Scientist: The target is 30S ribosomal protein S7 from Cytomitobacter: MGRRKSKLSKSDSNVLFDRDILGSFVRRVMKDGKKQIAENIVNESFRIASEELNNDVQKIAKEVINKVKPIVEVKSRRVGGSTYPVPVEVRPKRAYMLALKWTIDAANNKKGMCMIKKFSSELINIISGGKSDAMTKRENVHKMAEANKAFEHFGSK

The starting design is a 70-residue minibinder: GLEERFKKWSYKQIMEFMKYLLRKFDPKFEFAREMIRAALKVAKEKAKEEGPSDEEAEIIAEAEKFLAAQ

Structure prediction before any mutation:
Amino acid sequence: MGRRKSKLSKSDSNVLFDRDILGSFVRRVMKDGKKQIAENIVNESFRIASEELNNDVQKIAKEVINKVKPIVEVKSRRVGGSTYPVPVEVRPKRAYMLALKWTIDAANNKKGMCMIKKFSSELINIISGGKSDAMTKRENVHKMAEANKAFEHFGSK
Amino acid sequence: GLEERFKKWSYKQIMEFMKYLLRKFDPKFEFAREMIRAALKVAKEKAKEEGPSDEEAEIIAEAEKFLAAQ
């Protein structure tokens, strides 16, 4: 019974459909082993977002990950003692981790409210297209990759 | 860094790249500023004996204006 998923391991492209996204947020929000506090923050934040957006918590969670995850990023590569930024496609597992990280970082950077309000506000802004530091981070990462792709293109001519 | 990479480019490649950056990016995007600053410095080091063409001179002027923006 416990081996079924390992035998039927899906490609990384299926990671969102098989993951406990709220659990992933809890584990990343959790400090000093205080799981109950992190669970309350995540569960209440998604409940508030669900009410405001009039949508299912699981659908909101999937959409947040899909919207925030990057497609490309810049990776440092060393050639002959020099370091060059090189645009690379982001692998699914890393993209998932970055989406979690950037969403939590964006919430933590908000001021003047409790973490439940910070996190729910960020979730709502991501979905609704409001001001979102997570979406801004994604955009900036993509701009860096675009500039470096052009740098390689013009340099190869 | 960036300057060493541009030193391997032709004058034409540097000019076309600066033209691209000037059209694609806002002066507030710090990475684009870094690239244009380095490219412009190397372009001046590679300057042609006969001087820049009219188009090249416009690109240089636009790059200087881009960098002067705060």
């Amino acid at each position: 019974m416990g081996r079924r998923k390992s035998k039927l391991s899906k490609s990384d492209s299926n990671v969102l459909f098989d993951r406990d996204i709220l659990g992933s947020f809890v584990r990343r929000v959790m400090k000093d082993g205080k799981k109950q506090i992190a669970e309350n923050i995540v569960n209440e934040s998604f409940r508030i977002a669900s009410e405001e957006l009039n949508n299912d918590v699981q659908k909101i969670a999937k959409e947040v990950i899909n919207k925030v995850k990057p497609i490309v990023e810049v990776k440092s590569r060393r050639v002959g003692g020099s370091t060059y930024p090189v645009p690379v496609e982001v692998r699914p597992k890393r993209a998932y981790m970055l989406a979690l990280k950037w969403t939590i970082d964006a919430a933590n950077n908000k001021k003047g409210m409790c973490m439940i309000k910070k996190f729910s506000s960020e979730l709502i802004n991501i979905i609704s297209g409001g001001k979102s530091d997570a979406m801004t981070k994604r955009e900036n990462v993509h701009k860096m990759a675009e500039a470096n792709k052009a740098f390689e293109h013009f340099g190869s001519k | 860094g960036l300057e060493e990479r541009f030193k391997k480019w032709s004058y034409k490649q540097i000019m076309e790249f600066m033209k691209y950056l000037l059209r694609k990016f806002d002066p507030k995007f710090e990475f684009a500023r870094e690239m244009i600053r380095a490219a412009l410095k190397v372009a001046k080091e590679k300057a042609k004996e006969e001087g820049p063409s009219d188009e090249e001179a416009e690109i240089i002027a636009e790059a200087e204006k881009f960098l002067a923006a705060q």

How does it sit?

Colleague: Mostly along the target's C-terminal helix. Binder residues Arg5, Phe6, Trp9, Phe17 and Met35 surround target Phe151, while Trp9, Glu16, Phe17 and Tyr20 meet target Phe154. Binder Gln13 hydrogen-bonds to the backbone at the helix's end, and Phe25, Phe29 and Phe31 cover target Lys143 through Asn148. All structures and binding outcomes here are computed predictions, not measurements.

Scientist: Does E16K/Y20E/F25V disrupt association with the target?

Colleague: Yes, predicted association is severely disrupted, with no reliable pose. Binder Glu16 and Tyr20 normally flank target Phe154, and Phe25 covers target Glu146 and Ala147. Losing two rings while changing charges probably strips that cover, though no single replacement can be blamed.

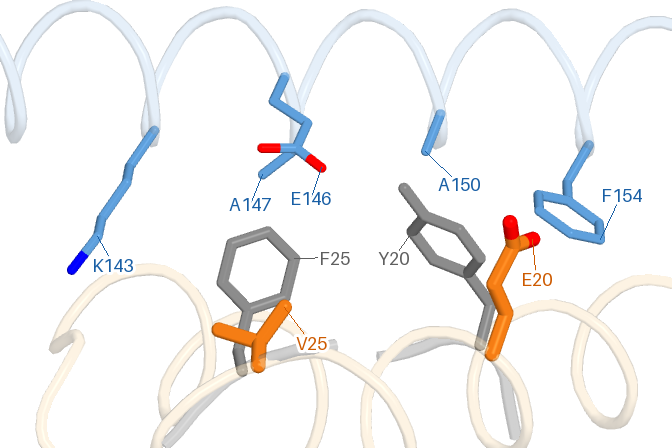
F25V and Y20E overlaid on the earlier pose near target Glu146, Ala147 and Phe154, with old side chains gray, new ones orange and target residues blue. Only one of the repeated predictions is pictured each time, with dashes for its possible hydrogen bonds; only those that persist from model to model count as bonds in the text.

Scientist: Is it correct that W9S/Q13W/Y20I outperforms the incumbent, our best design so far?

Colleague: Incorrect; it is predicted to underperform badly and has no convincing placement. Serine cannot span target Phe151, Phe154 and Gly155 as binder Trp9 does. The variant also gives up Gln13's hydrogen-bonding amide and Tyr20's ring, and any of these losses could matter.

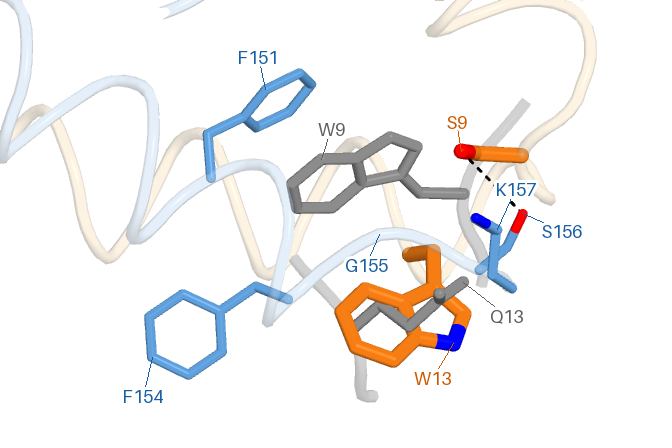
Q13W and W9S beside target Phe151, Phe154 and Gly155.

Scientist: True or false: R5N strengthens binding.

Colleague: False; predicted binding is essentially unchanged. Binder Asn5 keeps arginine's contact with target Phe151 but loses Tyr84, while binder Phe25 picks up target Lys143. Neither the positive charge nor the reach to Tyr84 seems essential. The incumbent stays.

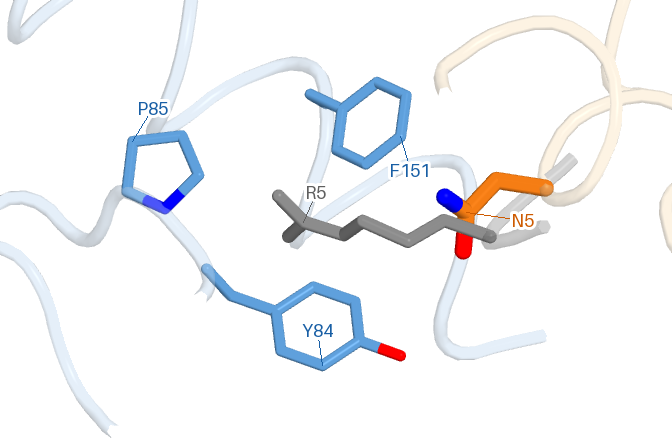
R5N near target Tyr84 and Phe151.

Scientist: Does F17L/F25M/F31N weaken or strengthen the grip?

Colleague: It weakens the modelled grip greatly, leaving the pose uncertain. Binder Phe17 lies against target Ala150, Phe151 and Phe154, while Phe25 and Phe31 share target Ala147. Alanines leave room for broad rings to lie close to a helix, so removing all three plausibly leaves gaps.

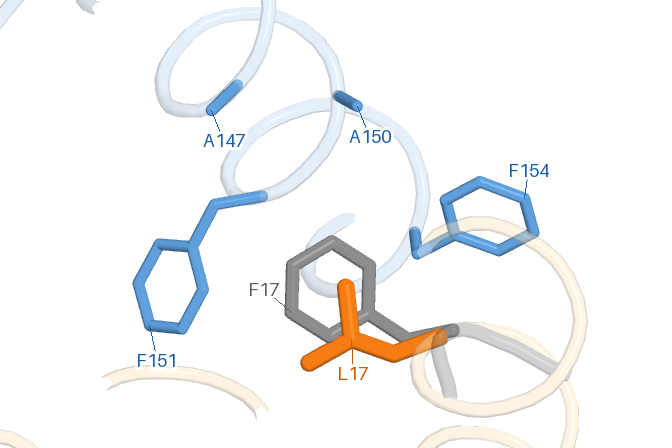
F17L overlaid on the earlier pose, facing target Ala150, Phe151 and Phe154.

Scientist: Is E16Q/Y20L an improvement on the incumbent?

Colleague: No, a large predicted step backward, with no dependable pose. Both original residues touch target Phe154. Glutamine preserves glutamate's shape, so I suspect the loss of binder Tyr20's ring over target Ala150, but the lost charge could also contribute.

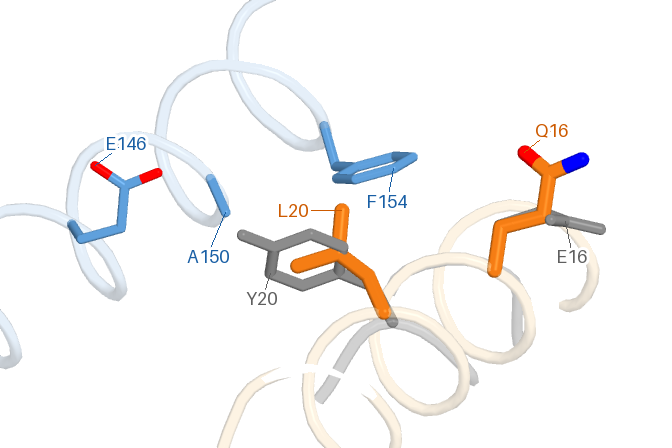
Y20L and E16Q near target Ala150 and Phe154.

Scientist: Would R5E bind any differently?

Colleague: Yes, far more weakly in the prediction, without settling into a clear pose. Binder Arg5 lies against target Tyr84 and Phe151. Since neutral asparagine is tolerated, the trouble may be placing a negative charge beside electron-rich aromatic faces.

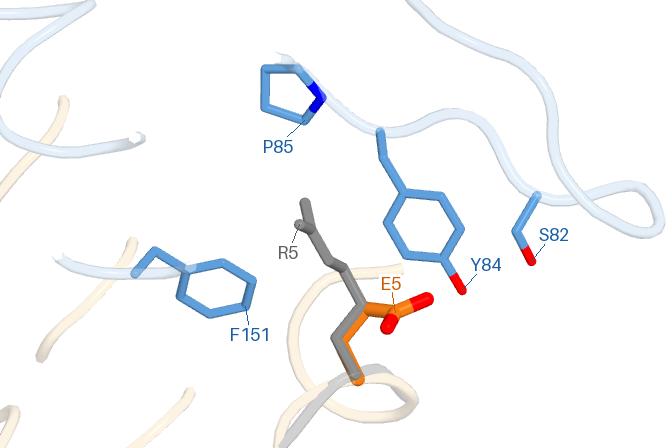
R5E overlaid on the earlier pose beside target Tyr84 and Phe151.

Scientist: Does F17S/F29S/F31W disrupt association?

Colleague: Yes, predicted association is heavily disrupted, and no trustworthy pose emerges. The serines remove binder Phe17's central packing and Phe29's contact with target Lys143. Tryptophan might also crowd target Met144, Ala147 and Asn148, but these effects cannot be separated.

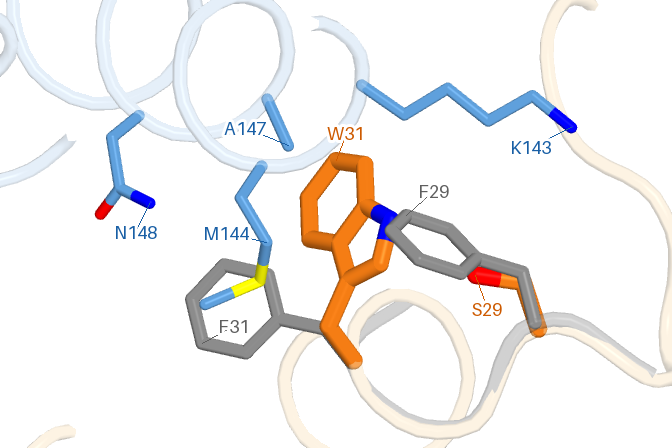
F31W and F29S overlaid on the earlier pose near target Lys143, Met144 and Asn148.

Scientist: Is it correct that F31V/I36L/E64K outperforms the incumbent?

Colleague: Correct; it is predicted to bind better and becomes the incumbent. Binder Val31 keeps target Met144 but lets go of Ala147 and Asn148, and neither Leu36 nor Lys64 touches the target consistently. Binder Tyr20 gains a hydrogen bond to target Glu146 and Phe25 reaches target Lys143, while Gln13 loses its bond to target Gly155. The smaller valine may let the helices settle differently, though the other replacements could act through the fold.

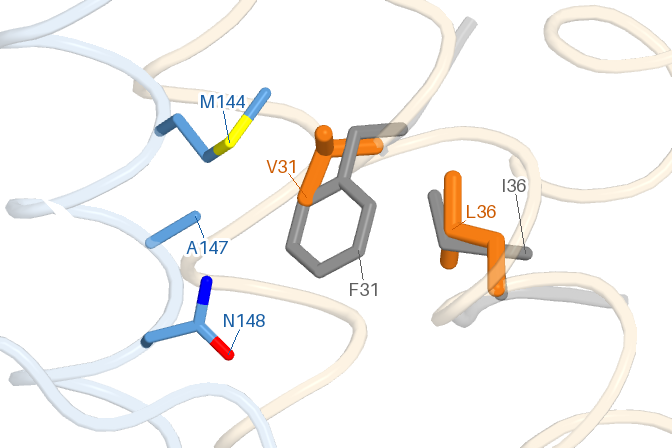
F31V and I36L with target Met144, Ala147 and Asn148.

Scientist: True or false: adding M35F strengthens binding.

Colleague: True, predicted binding improves, and this variant is carried forward. Binder Phe35, in the third helix, touches target Ala147, Asn148 and Phe151, just as methionine does in the preceding design. A rigid, flat ring probably fills that space more snugly and offers Phe151 an aromatic partner.

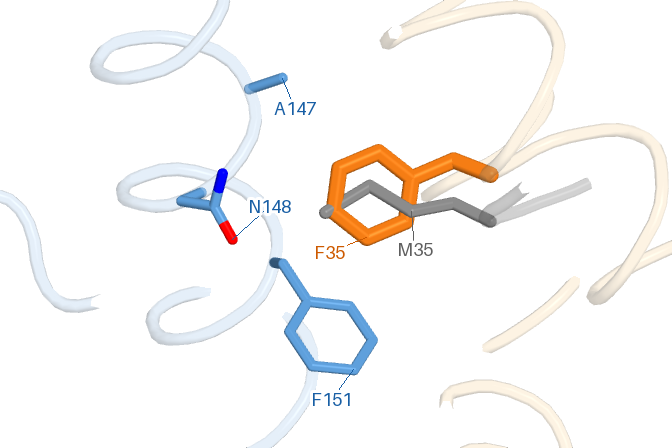
M35F against target Ala147, Asn148 and Phe151.

Scientist: Does F17I/F29M weaken or strengthen the grip?

Colleague: It weakens the predicted grip sharply, and the placement becomes unreliable. Both replacements are hydrophobic, but neither supplies a flat face, whether for binder Phe17's site between the target's phenylalanines or for Phe29's against target Glu139 and Lys143. Shape seems to matter in at least one.

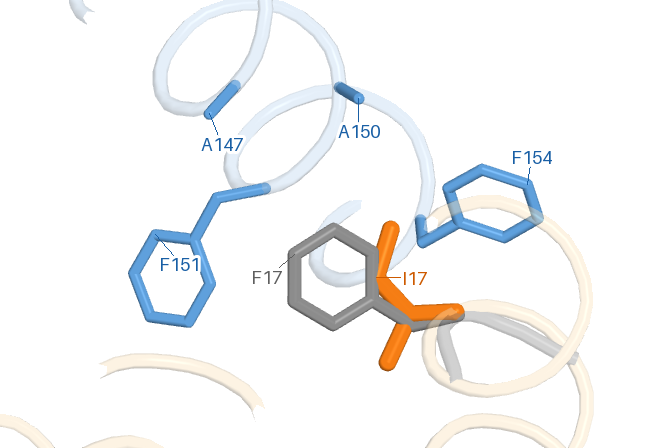
F17I overlaid on the earlier pose near target Ala150, Phe151 and Phe154.

Scientist: Is F6R/F29W an improvement?

Colleague: No, a major step backward in the prediction, with no credible pose. Arginine puts a charge where binder Phe6 meets target Phe151, and tryptophan enlarges the loop residue beside target Glu139 and Lys143. This variant alone cannot say which is responsible.

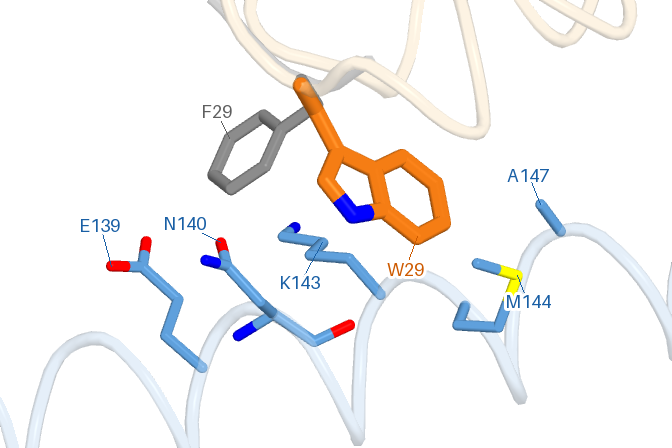
F29W overlaid on the earlier pose near target Glu139, Asn140 and Lys143.

Scientist: Would R5A bind any differently?

Colleague: Yes, more weakly, as modelled. Binder Ala5 still touches target Phe151, while Gln13 gains packing against target Lys157 and Phe29 against target Asn140, so the contacts don't explain the decline. Perhaps a methyl group covers Phe151 less well than arginine or asparagine.

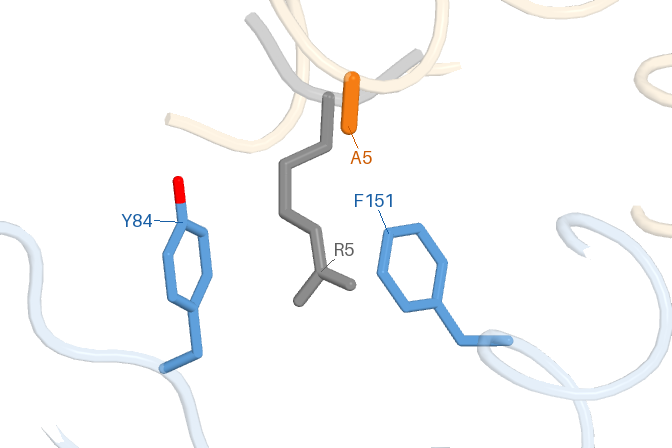
R5A near target Tyr84 and Phe151.

Scientist: Does Q13N/F29H disrupt association?

Colleague: Yes, predicted association suffers severely, leaving no well-defined pose. In the incumbent, binder Gln13 hydrogen-bonds to the backbone of target Phe154 and Gly155, which the shorter asparagine may not reach. Histidine also offers target Lys143 a smaller, more polar ring. Either could be costly.

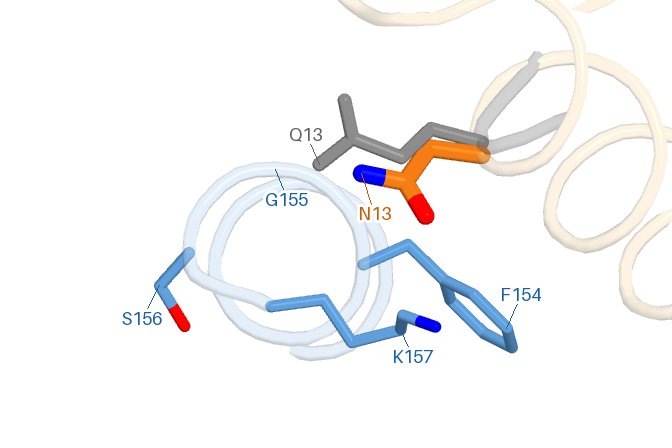
Q13N overlaid on the earlier pose beside target Phe154 through Lys157.

Scientist: Is it correct that F29W/I60F outperforms the incumbent?

Colleague: Correct; it comes out ahead in predicted binding and takes over. Binder Trp29 keeps target Glu139 and Lys143 and adds Asn140, plausibly because its wider ring covers more of their side chains. Position 60, in the binder's fourth helix, makes no lasting target contact before or after, but could help indirectly. This also points to F6R as the likelier problem in F6R/F29W.

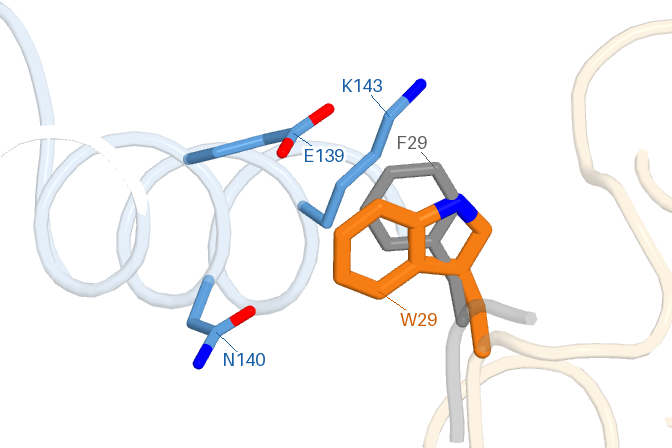
F29W against target Glu139, Asn140 and Lys143.

Scientist: True or false: F35P strengthens binding.

Colleague: False; predicted binding gets much weaker, and the pose is unresolved. Proline removes the ring lying against target Ala147, Asn148 and Phe151. Lacking a backbone amide hydrogen, it probably distorts the binder's third helix too.

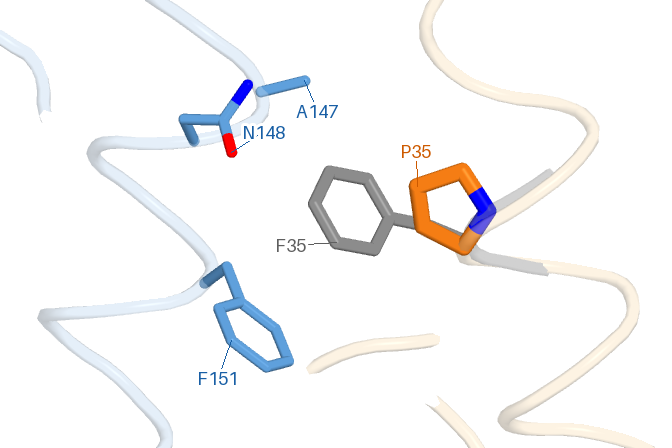
F35P overlaid on the earlier pose near target Ala147, Asn148 and Phe151.

Scientist: Does F6Q/W9Y/F35W weaken or strengthen the grip?

Colleague: It weakens the computed grip drastically, with no firm placement. All three binder positions border target Phe151. Making one polar, one smaller and one bulkier likely spoils the fit around that ring, though their shares are unknown.

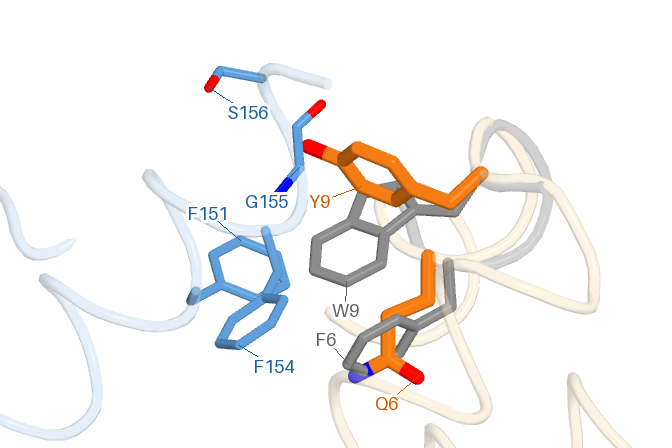
W9Y and F6Q overlaid on the earlier pose near target Phe151, Phe154 and Gly155.

Scientist: Which design is best overall?

Colleague: The one carrying F29W/F31V/M35F/I36L/I60F/E64K. It has a confidently modelled interface and is predicted to bind far better than the start: GLEERFKKWSYKQIMEFMKYLLRKFDPKWEVAREFLRAALKVAKEKAKEEGPSDEEAEIFAEAKKFLAAQ

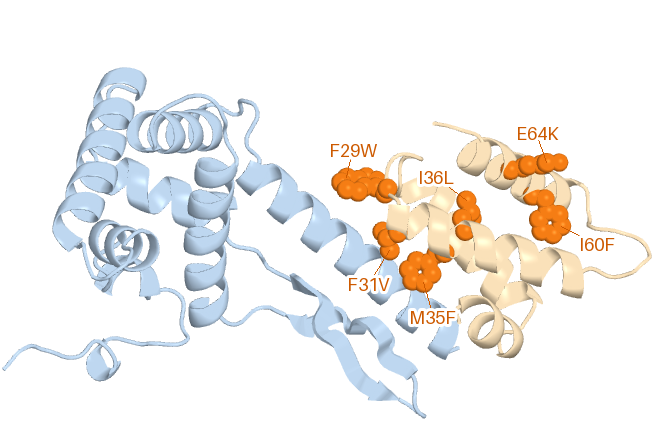
The final complex, with the target pale blue, the binder pale orange and side chains that differ from the start as orange spheres.

Scientist: So what does this target want from a binder?

Colleague: The predictions favor aromatic cover for its C-terminal helix. Binder Phe6, Trp9, Phe17 and Phe35 enclose target Phe151, with help from Leu2 and Arg5, while Glu16 and Tyr20 flank target Phe154. Binder Gln13 supplies an amide long enough to reach the terminal backbone. Further along, binder Phe25 and Trp29 cover target Lys143 and its neighbors, and a small hydrophobic Val31 suffices against target Met144.

The predictions argue against glutamate or alanine at binder position 5 and proline at 35. They also discourage shortening Gln13 or giving up the rings at 6, 9, 17, 20, 25 and 29, although that evidence comes only from combined replacements. The clearest single gain is phenylalanine at 35, where a ring meets the same target residues as methionine and appears to fit them better.